Mutating an antibody against a charged surface of a cupin barrel

A surface rich in charged side chains is difficult to bind, because each charge buried gives up water and needs a partner in return. The site on this Cupin 2 conserved barrel domain protein from Caldicellulosiruptor posed that problem, mixing acidic and basic residues with an aromatic ring, largely on loops.

The target sequence was: MPKRNIKEEPVMFGDPGFSSWGIAYYKKGQKNIVERHTHDCDEYYFVLEGKLKVTSEDKEYILEKGDMLWTKMGDFHEIVEALEDTTMFWLEGPLMGKRRKGHQYEL

The starting antibody Fv was: VH: EVQLVESGGGLVQPGGSLRLSCAASGFTLSEWYMSWVRQAPGKGLEWVSVILPSGSTYYADSVKGRFTISRHNSKNTLYLQMNSLRAEDTAVYYCARGLYKMGVWGQGTTVTVSS VL: DIVMTQSPSFLSASVGDRVTITCRASQGIYRYSVAWYQQKPGKAPKLLIYAGSRLQSGVPSRFSGSGSGTEFTLTISSLQPEDFATYYCQQVDSNYRSTFGQGTKLEIK

Predicted structure:
Amino acid sequence: MPKRNIKEEPVMFGDPGFSSWGIAYYKKGQKNIVERHTHDCDEYYFVLEGKLKVTSEDKEYILEKGDMLWTKMGDFHEIVEALEDTTMFWLEGPLMGKRRKGHQYEL
Amino acid sequence: EVQLVESGGGLVQPGGSLRLSCAASGFTLSEWYMSWVRQAPGKGLEWVSVILPSGSTYYADSVKGRFTISRHNSKNTLYLQMNSLRAEDTAVYYCARGLYKMGVWGQGTTVTVSS
Amino acid sequence: DIVMTQSPSFLSASVGDRVTITCRASQGIYRYSVAWYQQKPGKAPKLLIYAGSRLQSGVPSRFSGSGSGTEFTLTISSLQPEDFATYYCQQVDSNYRSTFGQGTKLEIK
């Protein structure tokens, strides 16, 4: 896979087998990072560094370096707070060939 | 291994008060959405209240202002304080783990509000 | 509050039958906030389906959920003797408030 450097320029790519992936950085104390929502696909969080408070499937989790969270399609989840400076790799998919519209807030 | 056990039900007069307890084992209660759900005799399920890991609380309109959901984290116990009780509050009260996905339930405790 | 109206309220069926229970919301709701429960007499409810269509662990694959907008269905593809029970739908709104349908009692014919 091509090497990318998130500190120089954020680069996000989709790939066959999952629809999109990326790396996010959150500063310690940043709150309400991602409001409660669902996706039309599965999503995976991998904490590369730091500490992150998230909710999924009616439960709160503290994710640290080396932890992964798997949120299934339709599960309500939320990124609540960065408890430390946090670098997180995430990936999502598949979207069944449809264009991604982002977070699902359909009422 | 994962269990919820309710207690504190009983007979109470209209206008009275009662506190229900729900002891959790096999998991850390404060990490989960926790709900109370009730069922009047011969009737369907009615959601009553939820407490979030954040401590935020939400109530059905039928009990808002009269009931208070709370927890004691070191005791791993959920509570429902019921004040100003009415005959229509007569029900089996269940505690359940979750809100969107209530996969773990207690056996229920019976509250009877009668003169 | 969002009212969930189940139909039918009562259903008689035979082992092997395909059964559909419908839940109608008084307004459009997120399909992912819909769940289905089974309850037998004297027992606590048991979760069958959550997030509209996702099967709870340990629940047989003959149970399925579908729907969107205001109409949601629970389907049992081939009834078994242990499926005779009362069934409830549930929704959760954007304010963490929930309502159940009034229930559908499924009895043996």

Numbering runs sequentially along each chain, and residues without a heavy-chain or light-chain label belong to the target. All structures, gains, losses and ties were computed, not measured. Each round was compared with the reference, the best design up to that point.

The first round combined light-chain Y32D+R54K. The tyrosine had rested on T38 and G74, while the arginine touched K72, bonded to the M73 backbone and paired with D75. I would call this a predicted loss for binding. No reliable pose emerged, so neither mutation could be singled out.

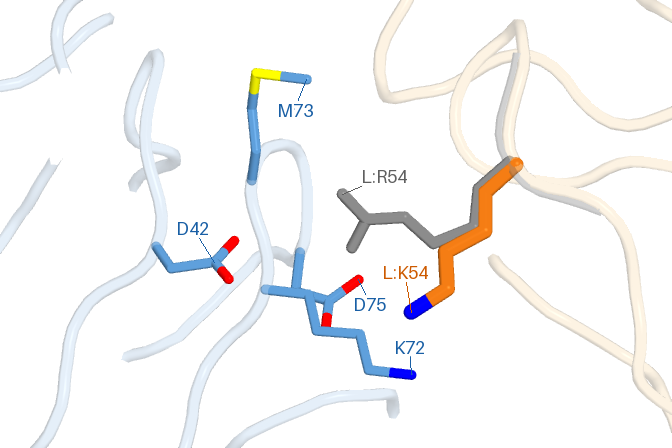
Light-chain R54K laid onto the earlier pose near D42, K72, M73 and D75, with the old side chain gray, the new orange and target residues blue. Each close-up shows one of several predicted models, with close polar atoms joined by dashes; only those that persist from model to model count as bonds in the text.

Round two tested light-chain D93W+Y96N in CDR-L3. The aspartate had grazed R36, and the tyrosine had both stacked against it and hydrogen-bonded to it. The target was predicted to be bound about as well as by the reference. The asparagine kept the bond and the tryptophan reached E106, perhaps offsetting the lost packing.

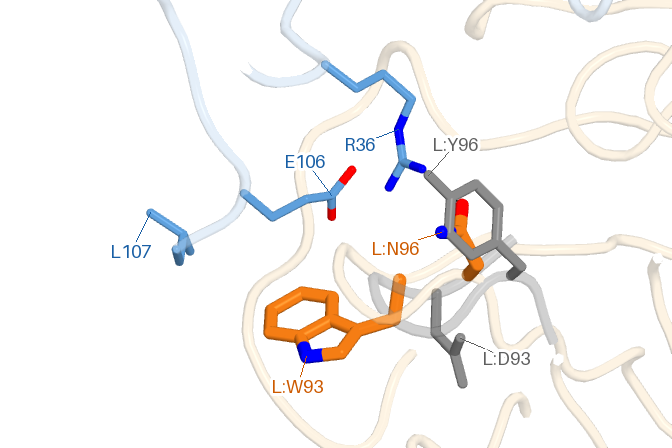
Light-chain D93W+Y96N with R36, E106 and L107.

Round three joined heavy-chain L99R and light-chain S94D, at positions whose backbones had bonded to D58 and R36, respectively. My reading was a probable loss in computed affinity. Although each new charge complemented its neighbour on paper, the complex could not be modelled with confidence and the cause remained unclear.

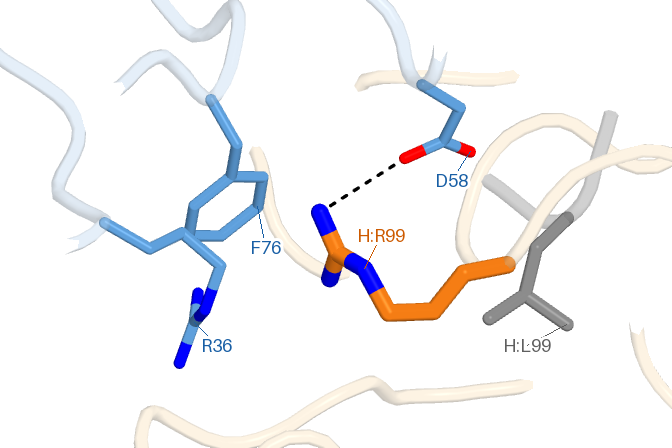
Heavy-chain L99R with R36, D58 and F76.

Round four paired heavy-chain Y33F with light-chain Y30N. The former tyrosine had lain against D58, bonding backbone to backbone, and the latter against F76, Q104, Y105 and E106. Predicted binding was sharply reduced. Without a dependable pose, this round could not separate the missing hydroxyl from the missing ring.

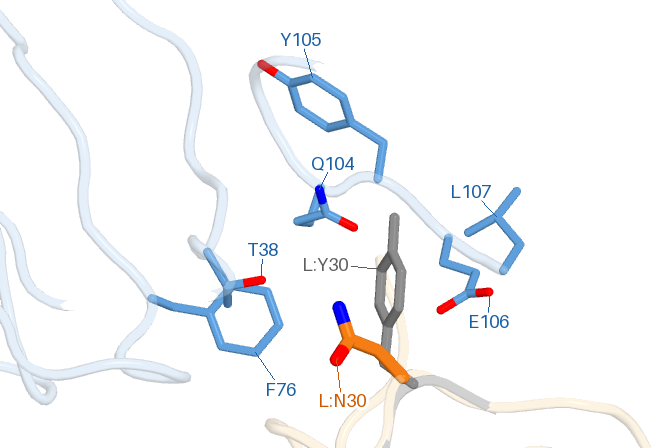
Light-chain Y30N laid onto the earlier pose near F76, Q104, Y105 and E106.

Round five tried heavy-chain L99K with light-chain G28M. The leucine had held D58 through its backbone, and the glycine had only brushed L107. I would call the pair neutral for predicted binding. The lysine preserved the bond, which needs no particular side chain, and the methionine found no lasting partner.

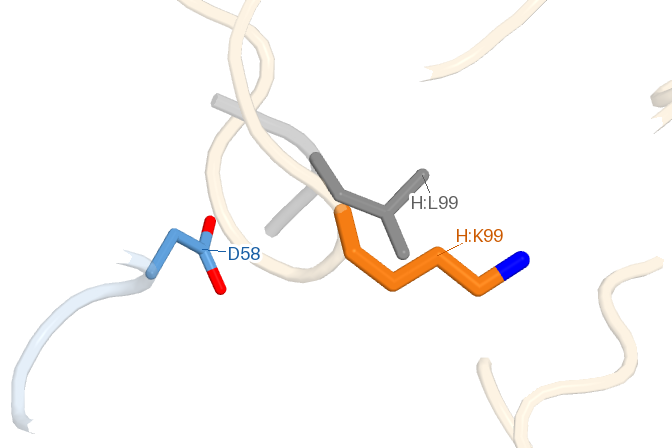
Heavy-chain L99K beside D58.

Round six introduced heavy-chain Y33R+Y100F. Both tyrosines had contacted D58, and the second, in CDR-H3, also touched F76 and hydrogen-bonded to R36. The target was predicted to be bound less well than by the reference. No trustworthy pose resulted, though losing a hydroxyl partner for R36 while adding positive charge nearby was a plausible cause.

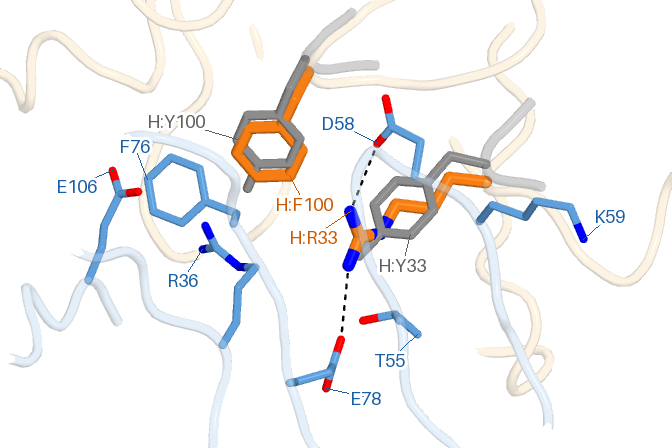
Heavy-chain Y33R+Y100F with R36, T55, D58, F76 and E78.

Round seven made light-chain Y30N alone, removing the CDR-L1 ring that had lain against F76 and the target's C-terminal tail. I read this as a probable gain in computed affinity, and it became the reference. The asparagine bonded to the Y105 backbone, and light-chain Y32 now reached M73. A small amide may have let the loop settle better. By inference, the loss in round four came from heavy-chain Y33F, alone or in combination.

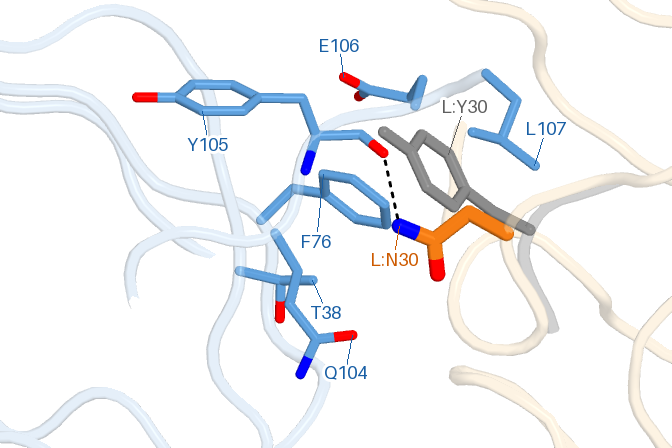
Light-chain Y30N with F76, Q104, Y105 and E106.

Round eight tested light-chain Y50W, at a framework position that had only skirted E57 and D75. Predicted binding was enhanced, and the mutation was carried forward. The tryptophan lay against E57, suggesting that its larger ring spanned a gap the tyrosine had left.

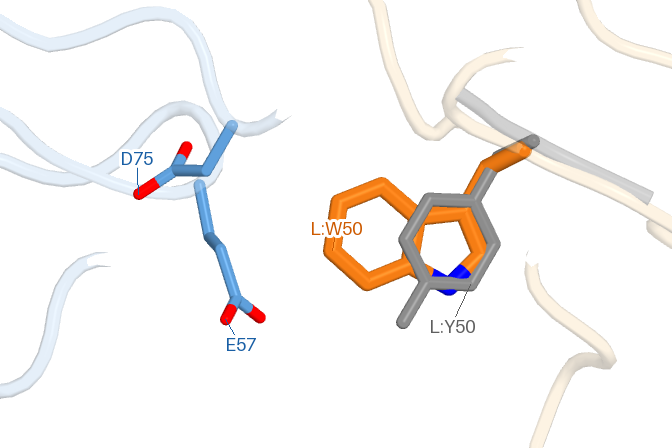
Light-chain Y50W with E57 and D75.

Round nine combined light-chain Y32N+Y96F. The first tyrosine by now covered T38, D40, M73, G74 and F76, and the second still bonded to R36. I would count this a predicted loss for binding. The asparagine gained a bond to T38 but released D40 and M73, while the phenylalanine touched R36 without bonding. Either loss could have contributed, and a new backbone bond from light-chain S94 to E106 evidently did not compensate.

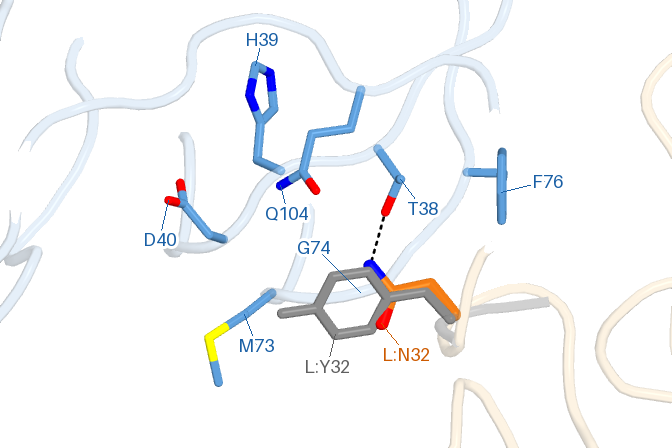
Light-chain Y32N with T38, D40, M73, G74 and F76.

Round ten joined heavy-chain P53N with light-chain W50Y, replacing residues that had rested on E60 and E57, respectively. The target was predicted to be bound far less well than by the reference. The asparagine added a hydrogen bond to E60, but the restored tyrosine scarcely reached E57. Undoing the previous gain probably explained part of the decline.

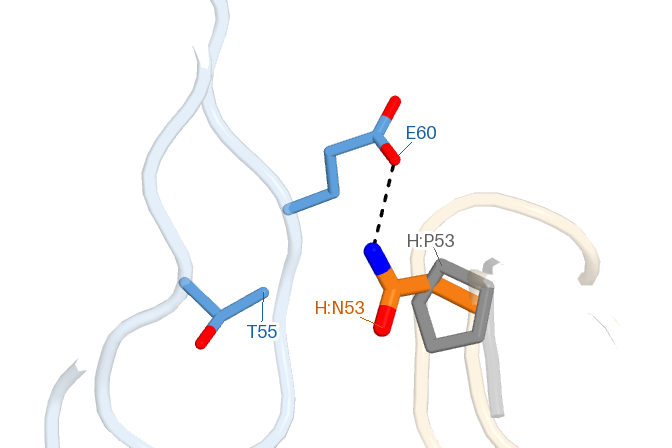
Heavy-chain P53N with T55 and E60.

Round eleven tried light-chain S94H, where the serine had touched E106 and bonded to R36 through its backbone. My reading was probably no real difference in computed affinity. The backbone bond survived, while light-chain Y96 lost its own bond to R36, suggesting that the latter was not indispensable.

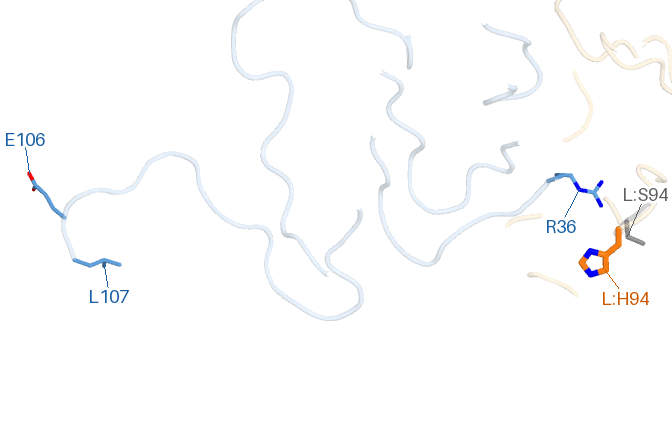
Light-chain S94H with R36, E106 and L107.

Round twelve made heavy-chain P53V, exchanging the CDR-H2 proline that lay against E60. Predicted binding was reduced. Valine touched the same residue, so the contacts offered no explanation. Proline's restraint of the backbone may have mattered, which would also fit the asparagine result.

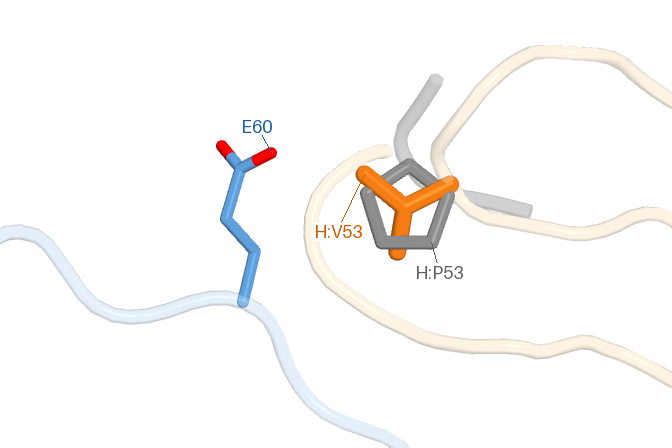
Heavy-chain P53V beside E60.

Round thirteen tested light-chain Y32N+S94W, replacing the tyrosine over T38, D40, M73, G74 and F76 and the serine beside R36 and E106. I would call this neutral for predicted binding. The asparagine again bonded to T38, and the tryptophan kept the backbone bond while reaching F76 and Y105. Light-chain W50 gained K72, and light-chain Y96 lost its bond to R36. Added packing may have balanced these losses, or light-chain Y96F may have been the costlier mutation in round nine.

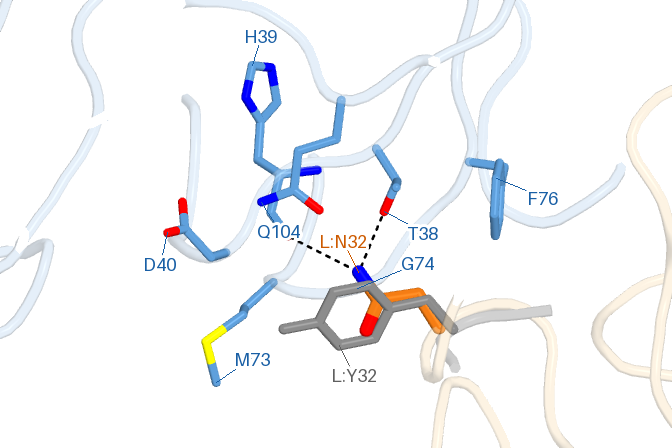
Light-chain Y32N with T38, D40, M73, G74 and F76.

Round fourteen introduced heavy-chain Y33R+G98V. The tyrosine had held D58, which the glycine only just touched. The target was predicted to be bound much more weakly than by the reference. No credible pose was found. Valine may have crowded the D58 pocket, but its effect could not be separated from the arginine's.

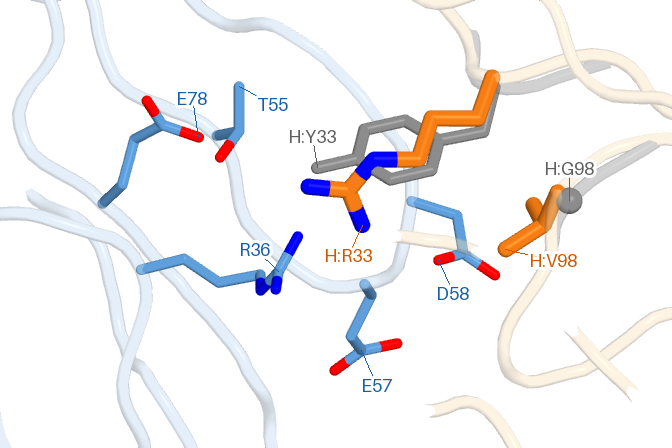
Heavy-chain Y33R+G98V laid onto the earlier pose near R36, E57 and D58.

Round fifteen made heavy-chain Y33E alone, again replacing the CDR-H1 ring against D58. I read it as a probable loss in computed affinity. The glutamate kept the backbone bond and formed a salt bridge with R36, but sat close to the like charge of D58. Meanwhile heavy-chain Y100 and light-chain S94 and Y96 all lost their bonds to R36. The new ion pair apparently cost an existing network.

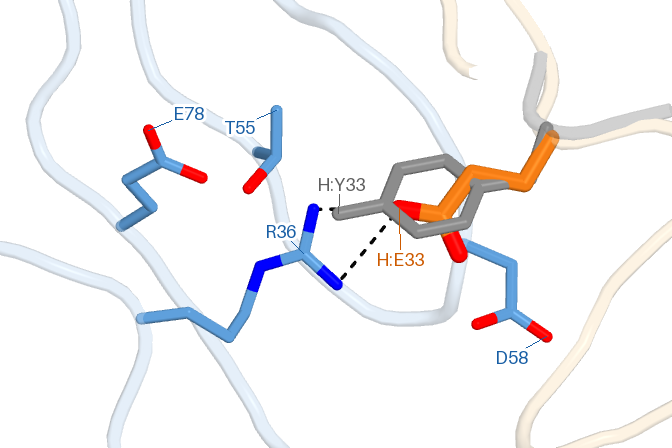
Heavy-chain Y33E with R36, T55, D58 and E78.

Round sixteen combined light-chain R54Q+D93E. In the reference, the arginine paired with D42, touched K72 and bonded to the M73 backbone, while the aspartate grazed R36 and E106. Predicted binding was enhanced, and both mutations were kept. The glutamine retained the M73 bond, the glutamate remained marginal, and light-chain W50 reached K72. Removing a positive charge beside K72 may have helped, although neither mutation was tested alone.

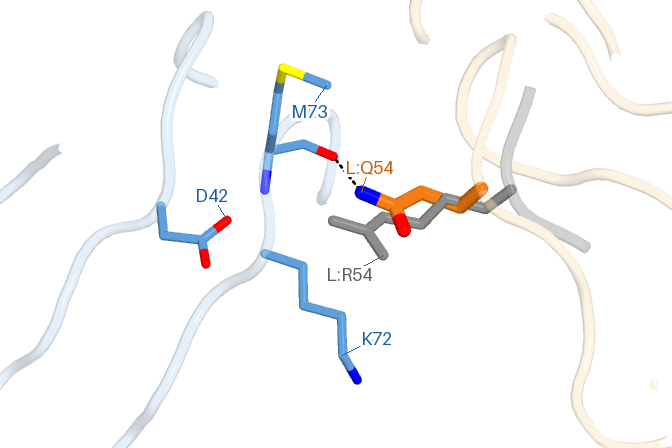
Light-chain R54Q with D42, K72 and M73.

Round seventeen paired heavy-chain Y100M with light-chain S33Y. Both original residues had touched F76, and the tyrosine also engaged R36 and D58. I would call this a large predicted loss for binding. The methionine kept D58 and F76 but abandoned R36. The new tyrosine lay on T38 and F76, apparently displacing light-chain N30 and Y32 from F76, and light-chain R31 approached the like charge of K98. Lost bonding and crowding could both have contributed.

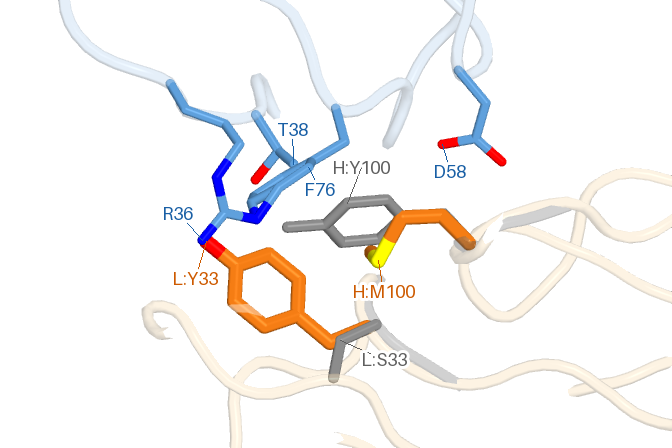
Heavy-chain Y100M and light-chain S33Y with R36, T38, D58 and F76.

The best design carried light-chain Y30N+Y50W+R54Q+D93E with the heavy chain unchanged. It was predicted to bind far better than the start, through a confidently modelled interface.

Its sequence was: VH: EVQLVESGGGLVQPGGSLRLSCAASGFTLSEWYMSWVRQAPGKGLEWVSVILPSGSTYYADSVKGRFTISRHNSKNTLYLQMNSLRAEDTAVYYCARGLYKMGVWGQGTTVTVSS VL: DIVMTQSPSFLSASVGDRVTITCRASQGINRYSVAWYQQKPGKAPKLLIWAGSQLQSGVPSRFSGSGSGTEFTLTISSLQPEDFATYYCQQVESNYRSTFGQGTKLEIK

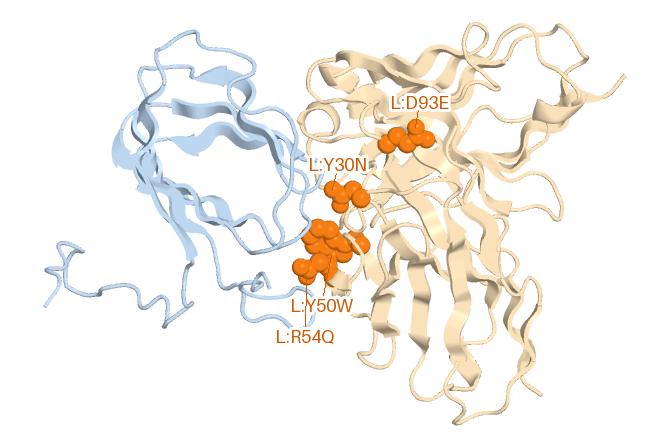
The final complex, with the target pale blue, the antibody pale orange and side chains differing from the start as orange spheres.

The predictions favored an interface anchored on D58 by the backbones of heavy-chain Y33, L99, Y100 and K101, with flanking salt bridges from heavy-chain E31 to K59 and heavy-chain K101 to E57. They favored proline at heavy-chain 53 and tyrosine at heavy-chain 33 and 100, although position 100 was never changed alone. R36 was best served by neutral hydrogen-bonding partners, including the backbone of light-chain 94, where bulky side chains were tolerated.

Elsewhere on the light chain, the predictions favored a small amide at 30, a broad aromatic ring at 50 against E57, and glutamine at 54 by the M73 backbone together with glutamate at 93. Tyrosine at light-chain 32 and serine at light-chain 33 remained the safer choices near F76. They argued against an acid beside D58 and, less certainly, against bulk at heavy-chain 98 or light-chain 33 and any new charge chosen only because its opposite lay nearby.